Mutating a nanobody against a response regulator receiver protein

The surface covered by our nanobody ran from the face of a helix, across a short stretch of strand, to the target's C-terminal end. That target was a response regulator receiver protein from Pseudomonadota. Every structure and every verdict on binding here came from computation rather than experiment.

The target sequence was: MMSKQVLYVEDNEDNVYMLSRRLKRKGWEVDVAFTGEDGVKMASDKAYDLILMDLSLPGIDGWQATQILRDKGVATPIIALSAHAMQEHIDQAISAGANDFDSKPVDFTRLLEKMSKLGE

The starting nanobody, numbered sequentially along its chain, was: QGQLVESGGGLVQPGGSLRLSCADAGDTFSKNAMAWYRQAPGKERELVARISSSGITYYADFVKGRFTISRDNAKSTLYLQMNSLKPEDTAMYYCARFPIYDIKSILTYWGQGTRVTVSA

Computed backbone of the complex, before any changes:
């Protein structure tokens, strides 16, 4: 069985627990980074099929983490996640190098569809 | 790598409409965020609109309400519907593929553009 690997960068332990369980039931292998710095390191050291990048992270934020990954040449698809989807924040995520965006609280069906398409 | 080919420009009177198209010959269109830029004579290229891989949109302030960006992933085609055109919209219009970075993995192409001229 070919498992898809996702890196989930999120500092909130409850969000991590809830979403990771649901993704694992759908066949994803989930690694977690709790800070932007750890997310950058992990995504640089291992080839993931997809990254879920929460924008509100301690230390470097998700916009900065996304930009750093792109500056390093990491091409892995990135879906930015944010609790509030101001149009400017969405544009900033795309400008920093995200492929797509989704809102929190997560609509699992919608997010899974985006993940499946980008992670192919 | 797939070539981006813009079309749909032309001469139109103030208040008129045009629909621009951008065909992406590559096979990654559905994963890319896309944008329209424009460049008037003697000016720098400026963002008009962006759209994420799943269709989330952003518009530059000068465009709000008059133009609509959209995409058809099945046809690998990006669109810009331009209504209520003004003389100051006269420019070469270019589509772009995101993320933009120069190194090893993804190239940003500027196509040849399509000319929009708005004059009485």
């Amino acid at each position: 069985m070919m498992s898809k690997q996702v890196l989930y960068v999120e500092d909130n332990e409850d969000n991590v627990y809830m979403l990771s369980r649901r993704l694992k039931r759908k066949g994803w292998e989930v690694d977690v980074a709790f800070t932007g710095e750890d997310g950058v390191k992990m995504a640089s050291d291992k080839a993931y099929d997809l990254i879920l990048m929460d924008l509100s992270l301690p230390g470097i934020d998700g916009w900065q983490a996304t930009q750093i990954l792109r500056d390093k040449g990491v091409a892995t698809p990135i879906i930015a996640l944010s609790a509030h989807a101001m149009q400017e924040h969405i544009d900033q995520a795309i400008s920093a190098g995200a492929n797509d965006f989704d809102s929190k609280p997560v609509d699992f069906t919608r997010l899974l569809e985006k993940m499946s398409k980008l992670g192919e | 790598q797939g070539q981006l080919v813009e079309s749909g420009g032309g001469l139109v009177q103030p208040g008129g409409s045009l629909r621009l198209s951008c065909a992406d010959a590559g096979d990654t269109f559905s994963k890319n965020a896309m944008a329209w830029y424009r460049q008037a004579p003697g000016k720098e290229r400026e963002l008009v609109a962006r759209i994420s891989s799943s269709g989330i949109t952003y518009y530059a302030d000068f465009v709000k309400g008059r133009f609509t960006i959209s995409r058809d992933n099945a046809k690998s085609t990006l669109y810009l519907q331009m209504n209520s055109l003004k003389p100051e919209d006269t420019a070469m219009y270019y589509c772009a593929r995101f993320p933009i970075y120069d190194i090893k993995s993804i190239l940003t192409y500027w196509g040849q553009g399509t000319r929009v001229t708005v004059s009485a």

At the outset, binder S52, S53 and S54 in CDR2 hydrogen-bonded to target D100 on the strand, and binder K31 reached target N99, L118 and E120. Along the helix, binder R50 formed a salt bridge with target D91, while binder Y58 lay against target Q87 and D91. This design served as the first lead.

We began with R50L/Y58I, which gave a gain in predicted affinity. Binder L50 gave up the salt bridge and settled against target I94, while binder I58 kept the tyrosine's partners and added target I90. Binder A33 and F98 also met target I94, and the binder's Y59 backbone bonded to target Q87. Aliphatic side chains plausibly suited the helix's exposed isoleucines, though neither mutation was isolated. Both were carried forward.

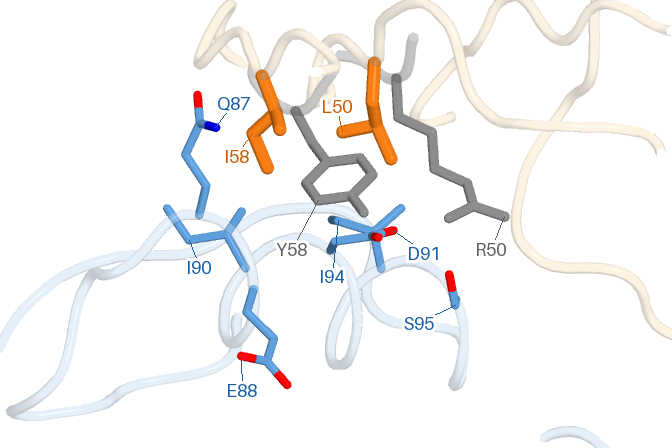
R50L and Y58I are shown near target Q87, I90, D91 and I94, with old side chains gray, new ones orange and target residues blue. Only one of the repeated predictions is pictured each time, with dashes for its possible hydrogen bonds; the discussion ignores those that don't recur across predictions.

The A33F/L50V/I100V mutant was predicted to bind far less tightly than the current lead. It could not be placed reliably on the target. Binder A33 and L50 had both rested on target I94, while binder I100 only grazed target R70, so crowding or poorer packing around the helix was a possible cause.

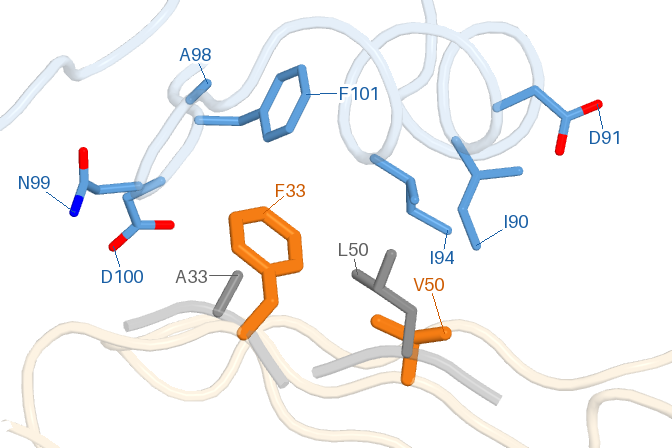
A33F and L50V are shown near target I90, I94 and F101.

If tested, A33G/I100Q would be expected to come out far behind the current lead. No dependable binding mode emerged. Glycine removed the methyl group that binder A33 had laid on target I94 and may have loosened CDR1, although the glutamine introduced near target R70 could also have contributed.

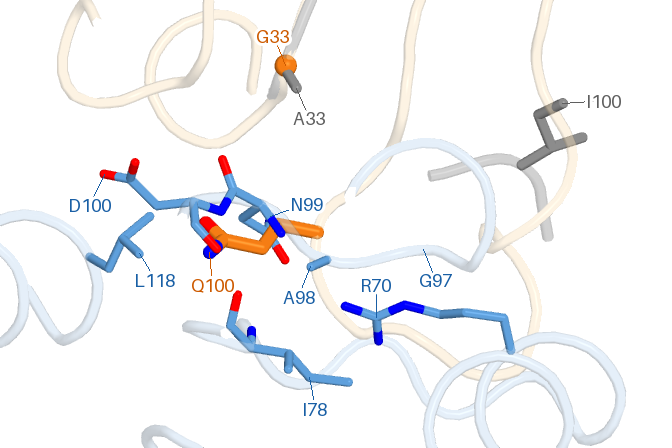
A33G and I100Q are overlaid on the earlier pose near target R70, G97 and N99.

By the model's reckoning, S54D/Y59L/Y101F was a stronger binder than the current lead. The nanobody shifted, and binder position 54 traded hydrogen bonds to target D100 for salt bridges with target R110 and K114, perhaps outweighing repulsion from nearby target D102. Binder L59 lost the backbone bond to target Q87, and binder F101 kept target R70 but left A75.

In the shift, binder A33 moved from target I94 to N99 and F101, binder L47 met target D91, and binder K31 released target N99 and L118. With so much rearranged, no single mutation could take the credit. All three were carried forward.

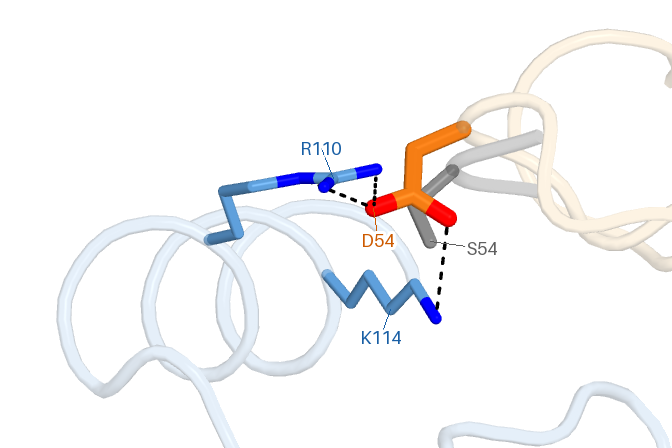
S54D is shown near target R110 and K114, with the old binder overlaid on the new pose.

Predicted affinity after L50Y/F98L stood below that of the current lead. Binder Y50 kept target I94 and F101 and added a hydrogen bond to D91, while binder L98 still touched target I94. Binder A33 gained target D100, and binder L47 lost target D91. These contacts did not clearly explain the decline.

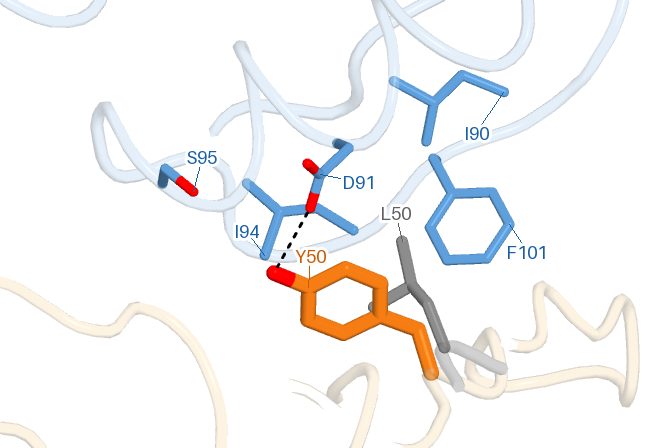
L50Y is shown near target D91, I94 and F101.

Grafting I56Y/I58Q/I103Y onto the current lead loosened its modelled grip. Binder Y56 kept target D102 but exchanged F101 for R110. Binder Q58 retained target Q87 while losing I90 and F101, and binder position 103 lost a faint touch on target S95. The likely cost was poorer coverage of the hydrophobic patch between helix and strand.

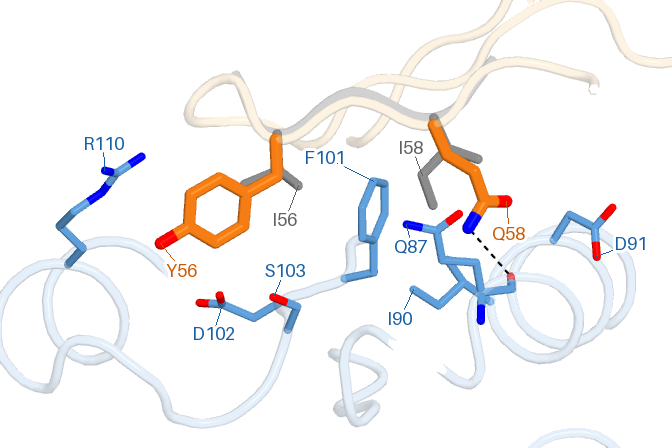
I56Y and I58Q are shown near target Q87, I90, F101 and R110.

Next came D54S/F101L/D102G, with a gain in predicted affinity. The nanobody shifted again, and binder S54 exchanged the salt bridges for its original hydrogen bonds to target D100. Binder L101 touched target A75 as well as R70. Binder G102 made a backbone-to-backbone hydrogen bond with target R70, where the aspartate had held no steady contact, perhaps because glycine let the loop bend closer.

Binder K31 also recovered its starting contacts, while binder A33 left target N99 and F101 and binder L47 left target D91. The three mutations were kept together as the current lead.

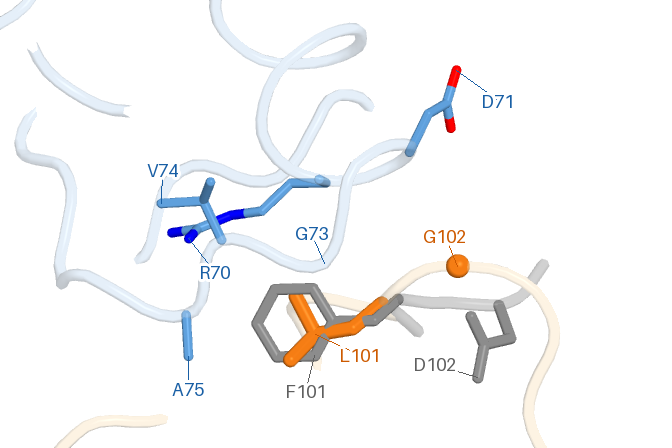
F101L and D102G are shown near target R70 and A75, with the old binder overlaid on the new pose.

The L50R/S54G mutant was predicted to bind far less tightly than the current lead, and its placement was uncertain. It put a charge back beside target I94 and removed the hydroxyl that had bonded to target D100. Binder R50 had been accommodated in the starting design, so arginine alone might not explain the result.

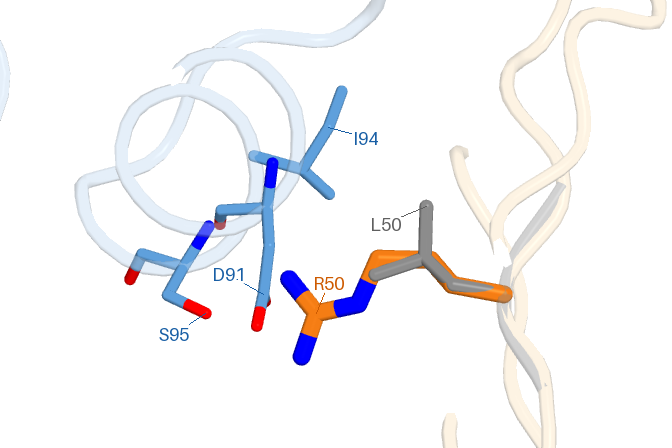
L50R is overlaid on the earlier pose near target D91, I94 and S95.

In a test, S54N/P99Y/L101K would be expected to fall far behind the current lead. In a shifted pose, binder N54 left target D100 for R110 and a hydrogen bond to K114. Binder K101 left target R70 and A75 for P77 and E120, while binder Y99 kept the proline's partners, target R70 and G97. Binder K31 traded its earlier contacts for a salt bridge with target E120. The new interactions apparently did not repay those lost.

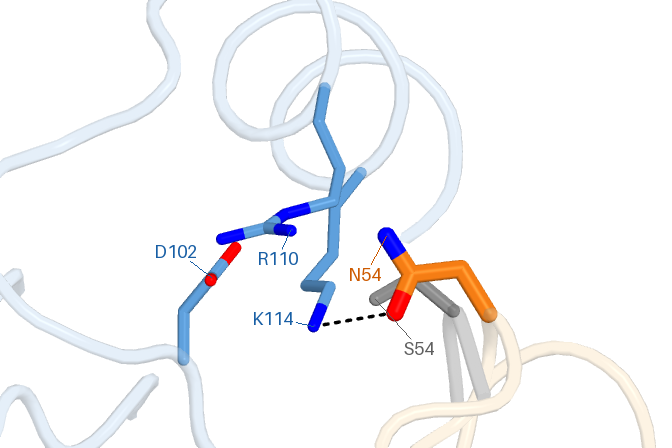
S54N is shown near target D102, R110 and K114, with the old binder overlaid on the new pose.

The model rated L59F/P99L/I100N a far weaker binder than the current lead and found no convincing complex. Binder L59 had bonded to target Q87 through its backbone, and binder I100 had hardly engaged. Suspicion therefore fell on losing binder P99, whose ring had lain against target R70 and G97 and may have braced CDR3.

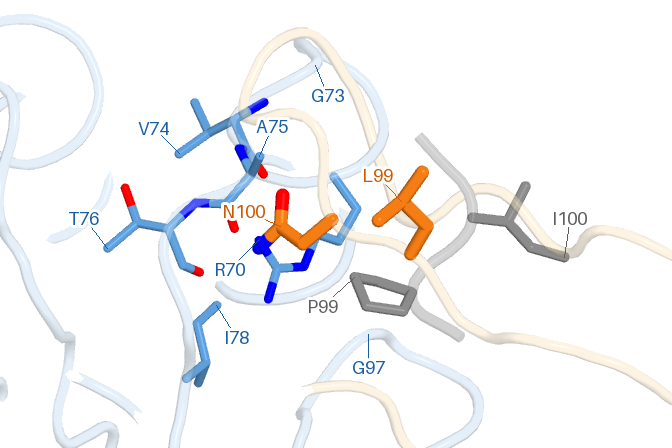
P99L and I100N are overlaid on the earlier pose near target R70, A75 and G97.

Computed affinity after I58G/P99L/G102I stood far below that of the current lead. Binder G58 lost target I90 and only brushed Q87 and D91. Binder L99 and I102 held no steady contacts, and even the unchanged binder L101 came away from target R70 and A75. Both the helix packing and the CDR3 hold seemed to suffer, despite a backbone bond gained between binder T57 and target Q87.

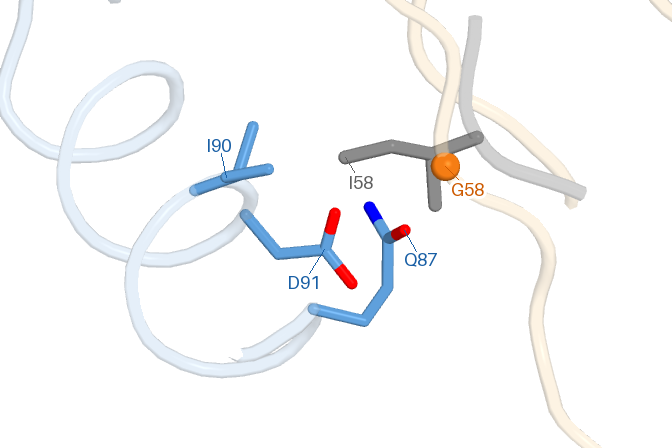
I58G is shown near target Q87, I90 and D91.

Adding S52L/G102K to the current lead greatly loosened its predicted grip, leaving no trustworthy pose. Leucine could not supply the hydroxyl that binder S52 had offered target D100, and lysine may have disfavored the backbone shape that let binder G102 bond to target R70.

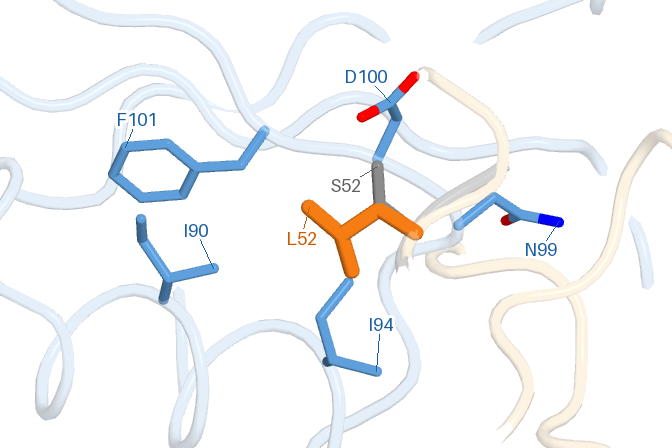
S52L is overlaid on the earlier pose near target N99, D100 and F101.

N32G/L50F brought a large loss in predicted affinity, and the complex was left unresolved. Binder N32 had only skimmed target N99, but glycine could have made CDR1 floppier. Phenylalanine may also have fitted poorly where binder L50 had met target I94.

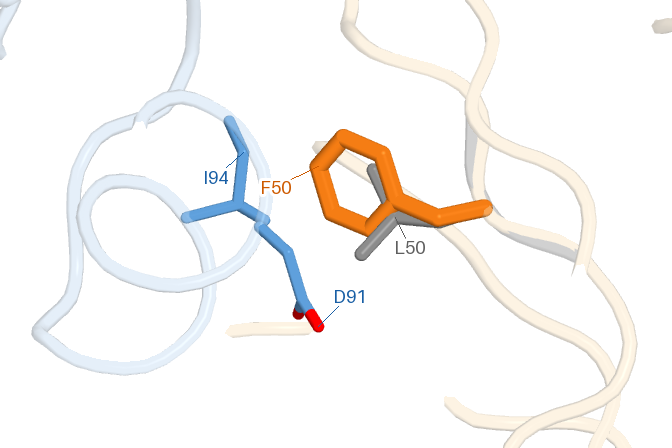
L50F is overlaid on the earlier pose near target D91 and I94.

The S54I/L101V mutant was predicted to bind far less tightly than the current lead. Without a reliable structure, the reasons were conjecture. Isoleucine offered a greasy side chain where target D100 had accepted a hydrogen bond, and valine may have been too short to span target R70 and A75 as leucine had.

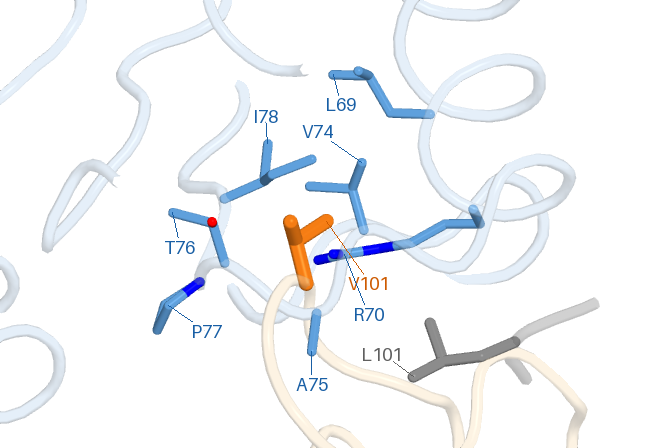
L101V is overlaid on the earlier pose near target R70, A75 and P77.

If tested, L59H/I100W/L101Q would be expected to trail the current lead. Binder H59 preserved the backbone bond to target Q87, but neither binder W100 nor Q101 held a steady contact. Losing the leucine's nonpolar packing against target R70 and A75 seemed the simplest explanation.

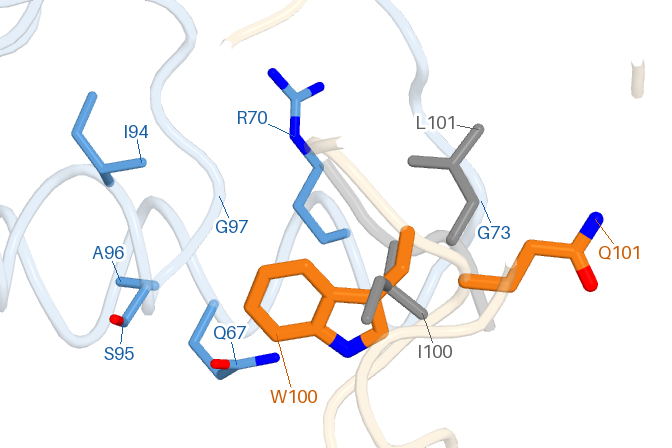
I100W and L101Q are shown near target R70, G73 and G97.

By the model's reckoning, S53K/I58F/L59Y was a far weaker binder than the current lead, with no settled position on the target. Earlier leads had carried binder Y59, which pointed toward the other mutations. Lysine may have disrupted the close bonding of binder S53 to target N99 and D100, and phenylalanine may have crowded the helix around target I90.

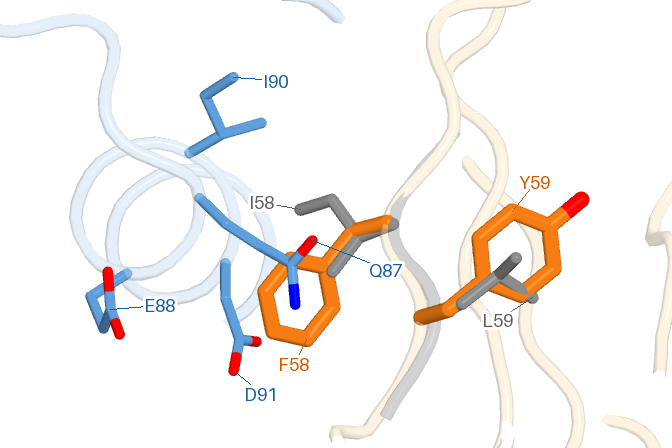
I58F and L59Y are overlaid on the earlier pose near target Q87, I90 and D91.

Predicted affinity after L50R/P99S/L101P lay far below that of the current lead. Binder R50 regained the salt bridge with target D91 and touched I94 and S95, but binder A33 and F98 both lost target I94. Binder S99 disengaged, binder P101 kept only target R70, and binder G102 lost its backbone bond. CDR3 appeared to have rearranged, and new contacts from binder I100 and I106 did not seem to compensate.

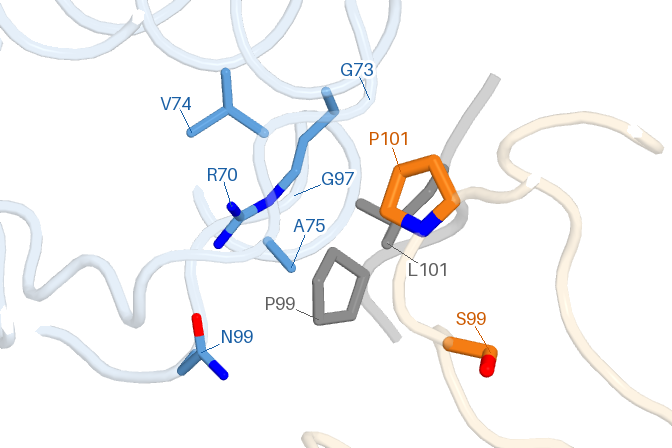
P99S and L101P are shown near target R70, A75 and G97.

Grafting S53R/S54W/P99H onto the current lead sharply weakened its modelled grip, and no credible arrangement emerged. The bulky replacements probably could not fit where the binder's serines had bonded to target N99 and D100, and the proline facing target R70 and G97 was gone too.

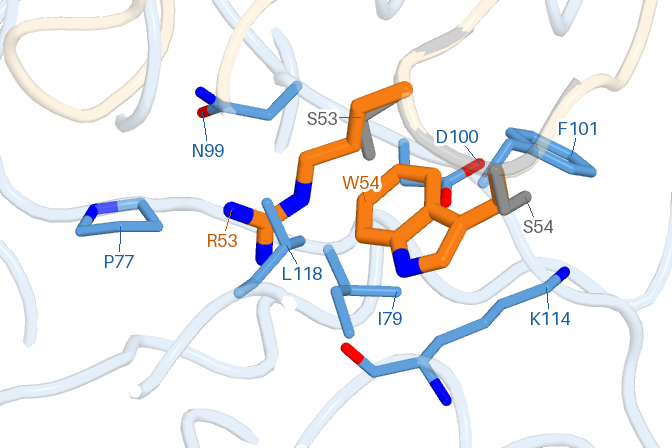
S53R and S54W are overlaid on the earlier pose near target N99, D100 and K114.

S54L/L59Y/P99S gave a large loss in predicted affinity and could not be positioned with confidence. It removed both a hydroxyl directed at target D100 and the proline ring lying against target R70 and G97, either of which might have mattered.

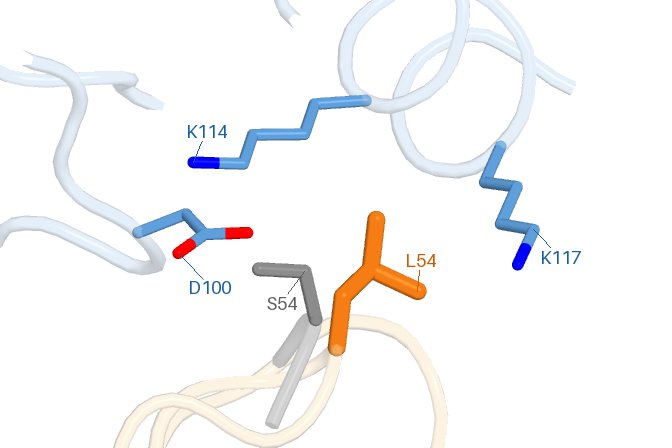
S54L is overlaid on the earlier pose near target D100, K114 and K117.

The best design overall was thus the lead produced by D54S/F101L/D102G. It differed from the start by R50L/Y58I/Y59L/Y101L/D102G and was predicted to bind far better, with a confidently modelled interface.

Its sequence was: QGQLVESGGGLVQPGGSLRLSCADAGDTFSKNAMAWYRQAPGKERELVALISSSGITILADFVKGRFTISRDNAKSTLYLQMNSLKPEDTAMYYCARFPILGIKSILTYWGQGTRVTVSA

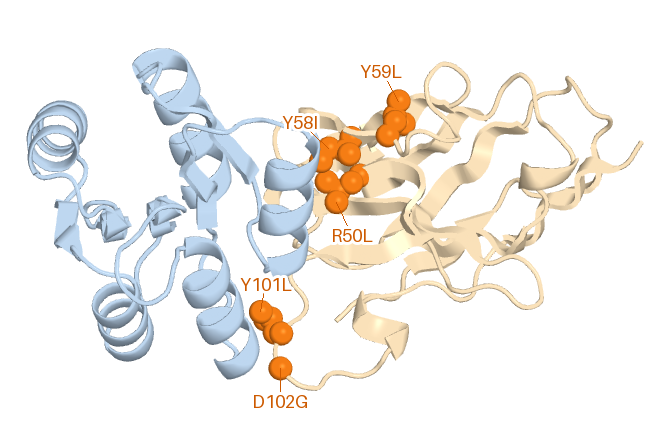
The whole final complex is shown with the target pale blue, the binder pale orange and side chains that differ from the start as orange spheres.

So what did this target want from a binder? Mutations always came in groups, so preferences at single positions remained inferences. Over target I90, I94 and F101, the predictions favored a close-fitting nonpolar surface made of binder A33, L50, I56, I58 and F98. At target N99 and D100, they favored small hydrogen-bonding side chains, namely binder S52, S53 and S54, supported by the backbone of binder K31. Aspartate at binder position 54 also featured in an improved lead, in a different pose. Around target R70, they favored binder P99, L101 and G102, combining a rigid ring, an aliphatic side chain and a flexible backbone.

The predictions went against mutants that put bulk in place of the binder's serines, changed the size of its A33, replaced its P99 or G102, or shortened or made polar its L101. They also favored keeping aromatic or polar side chains away from binder positions 50 and 58, even where these offered a hydrogen bond or salt bridge to target D91.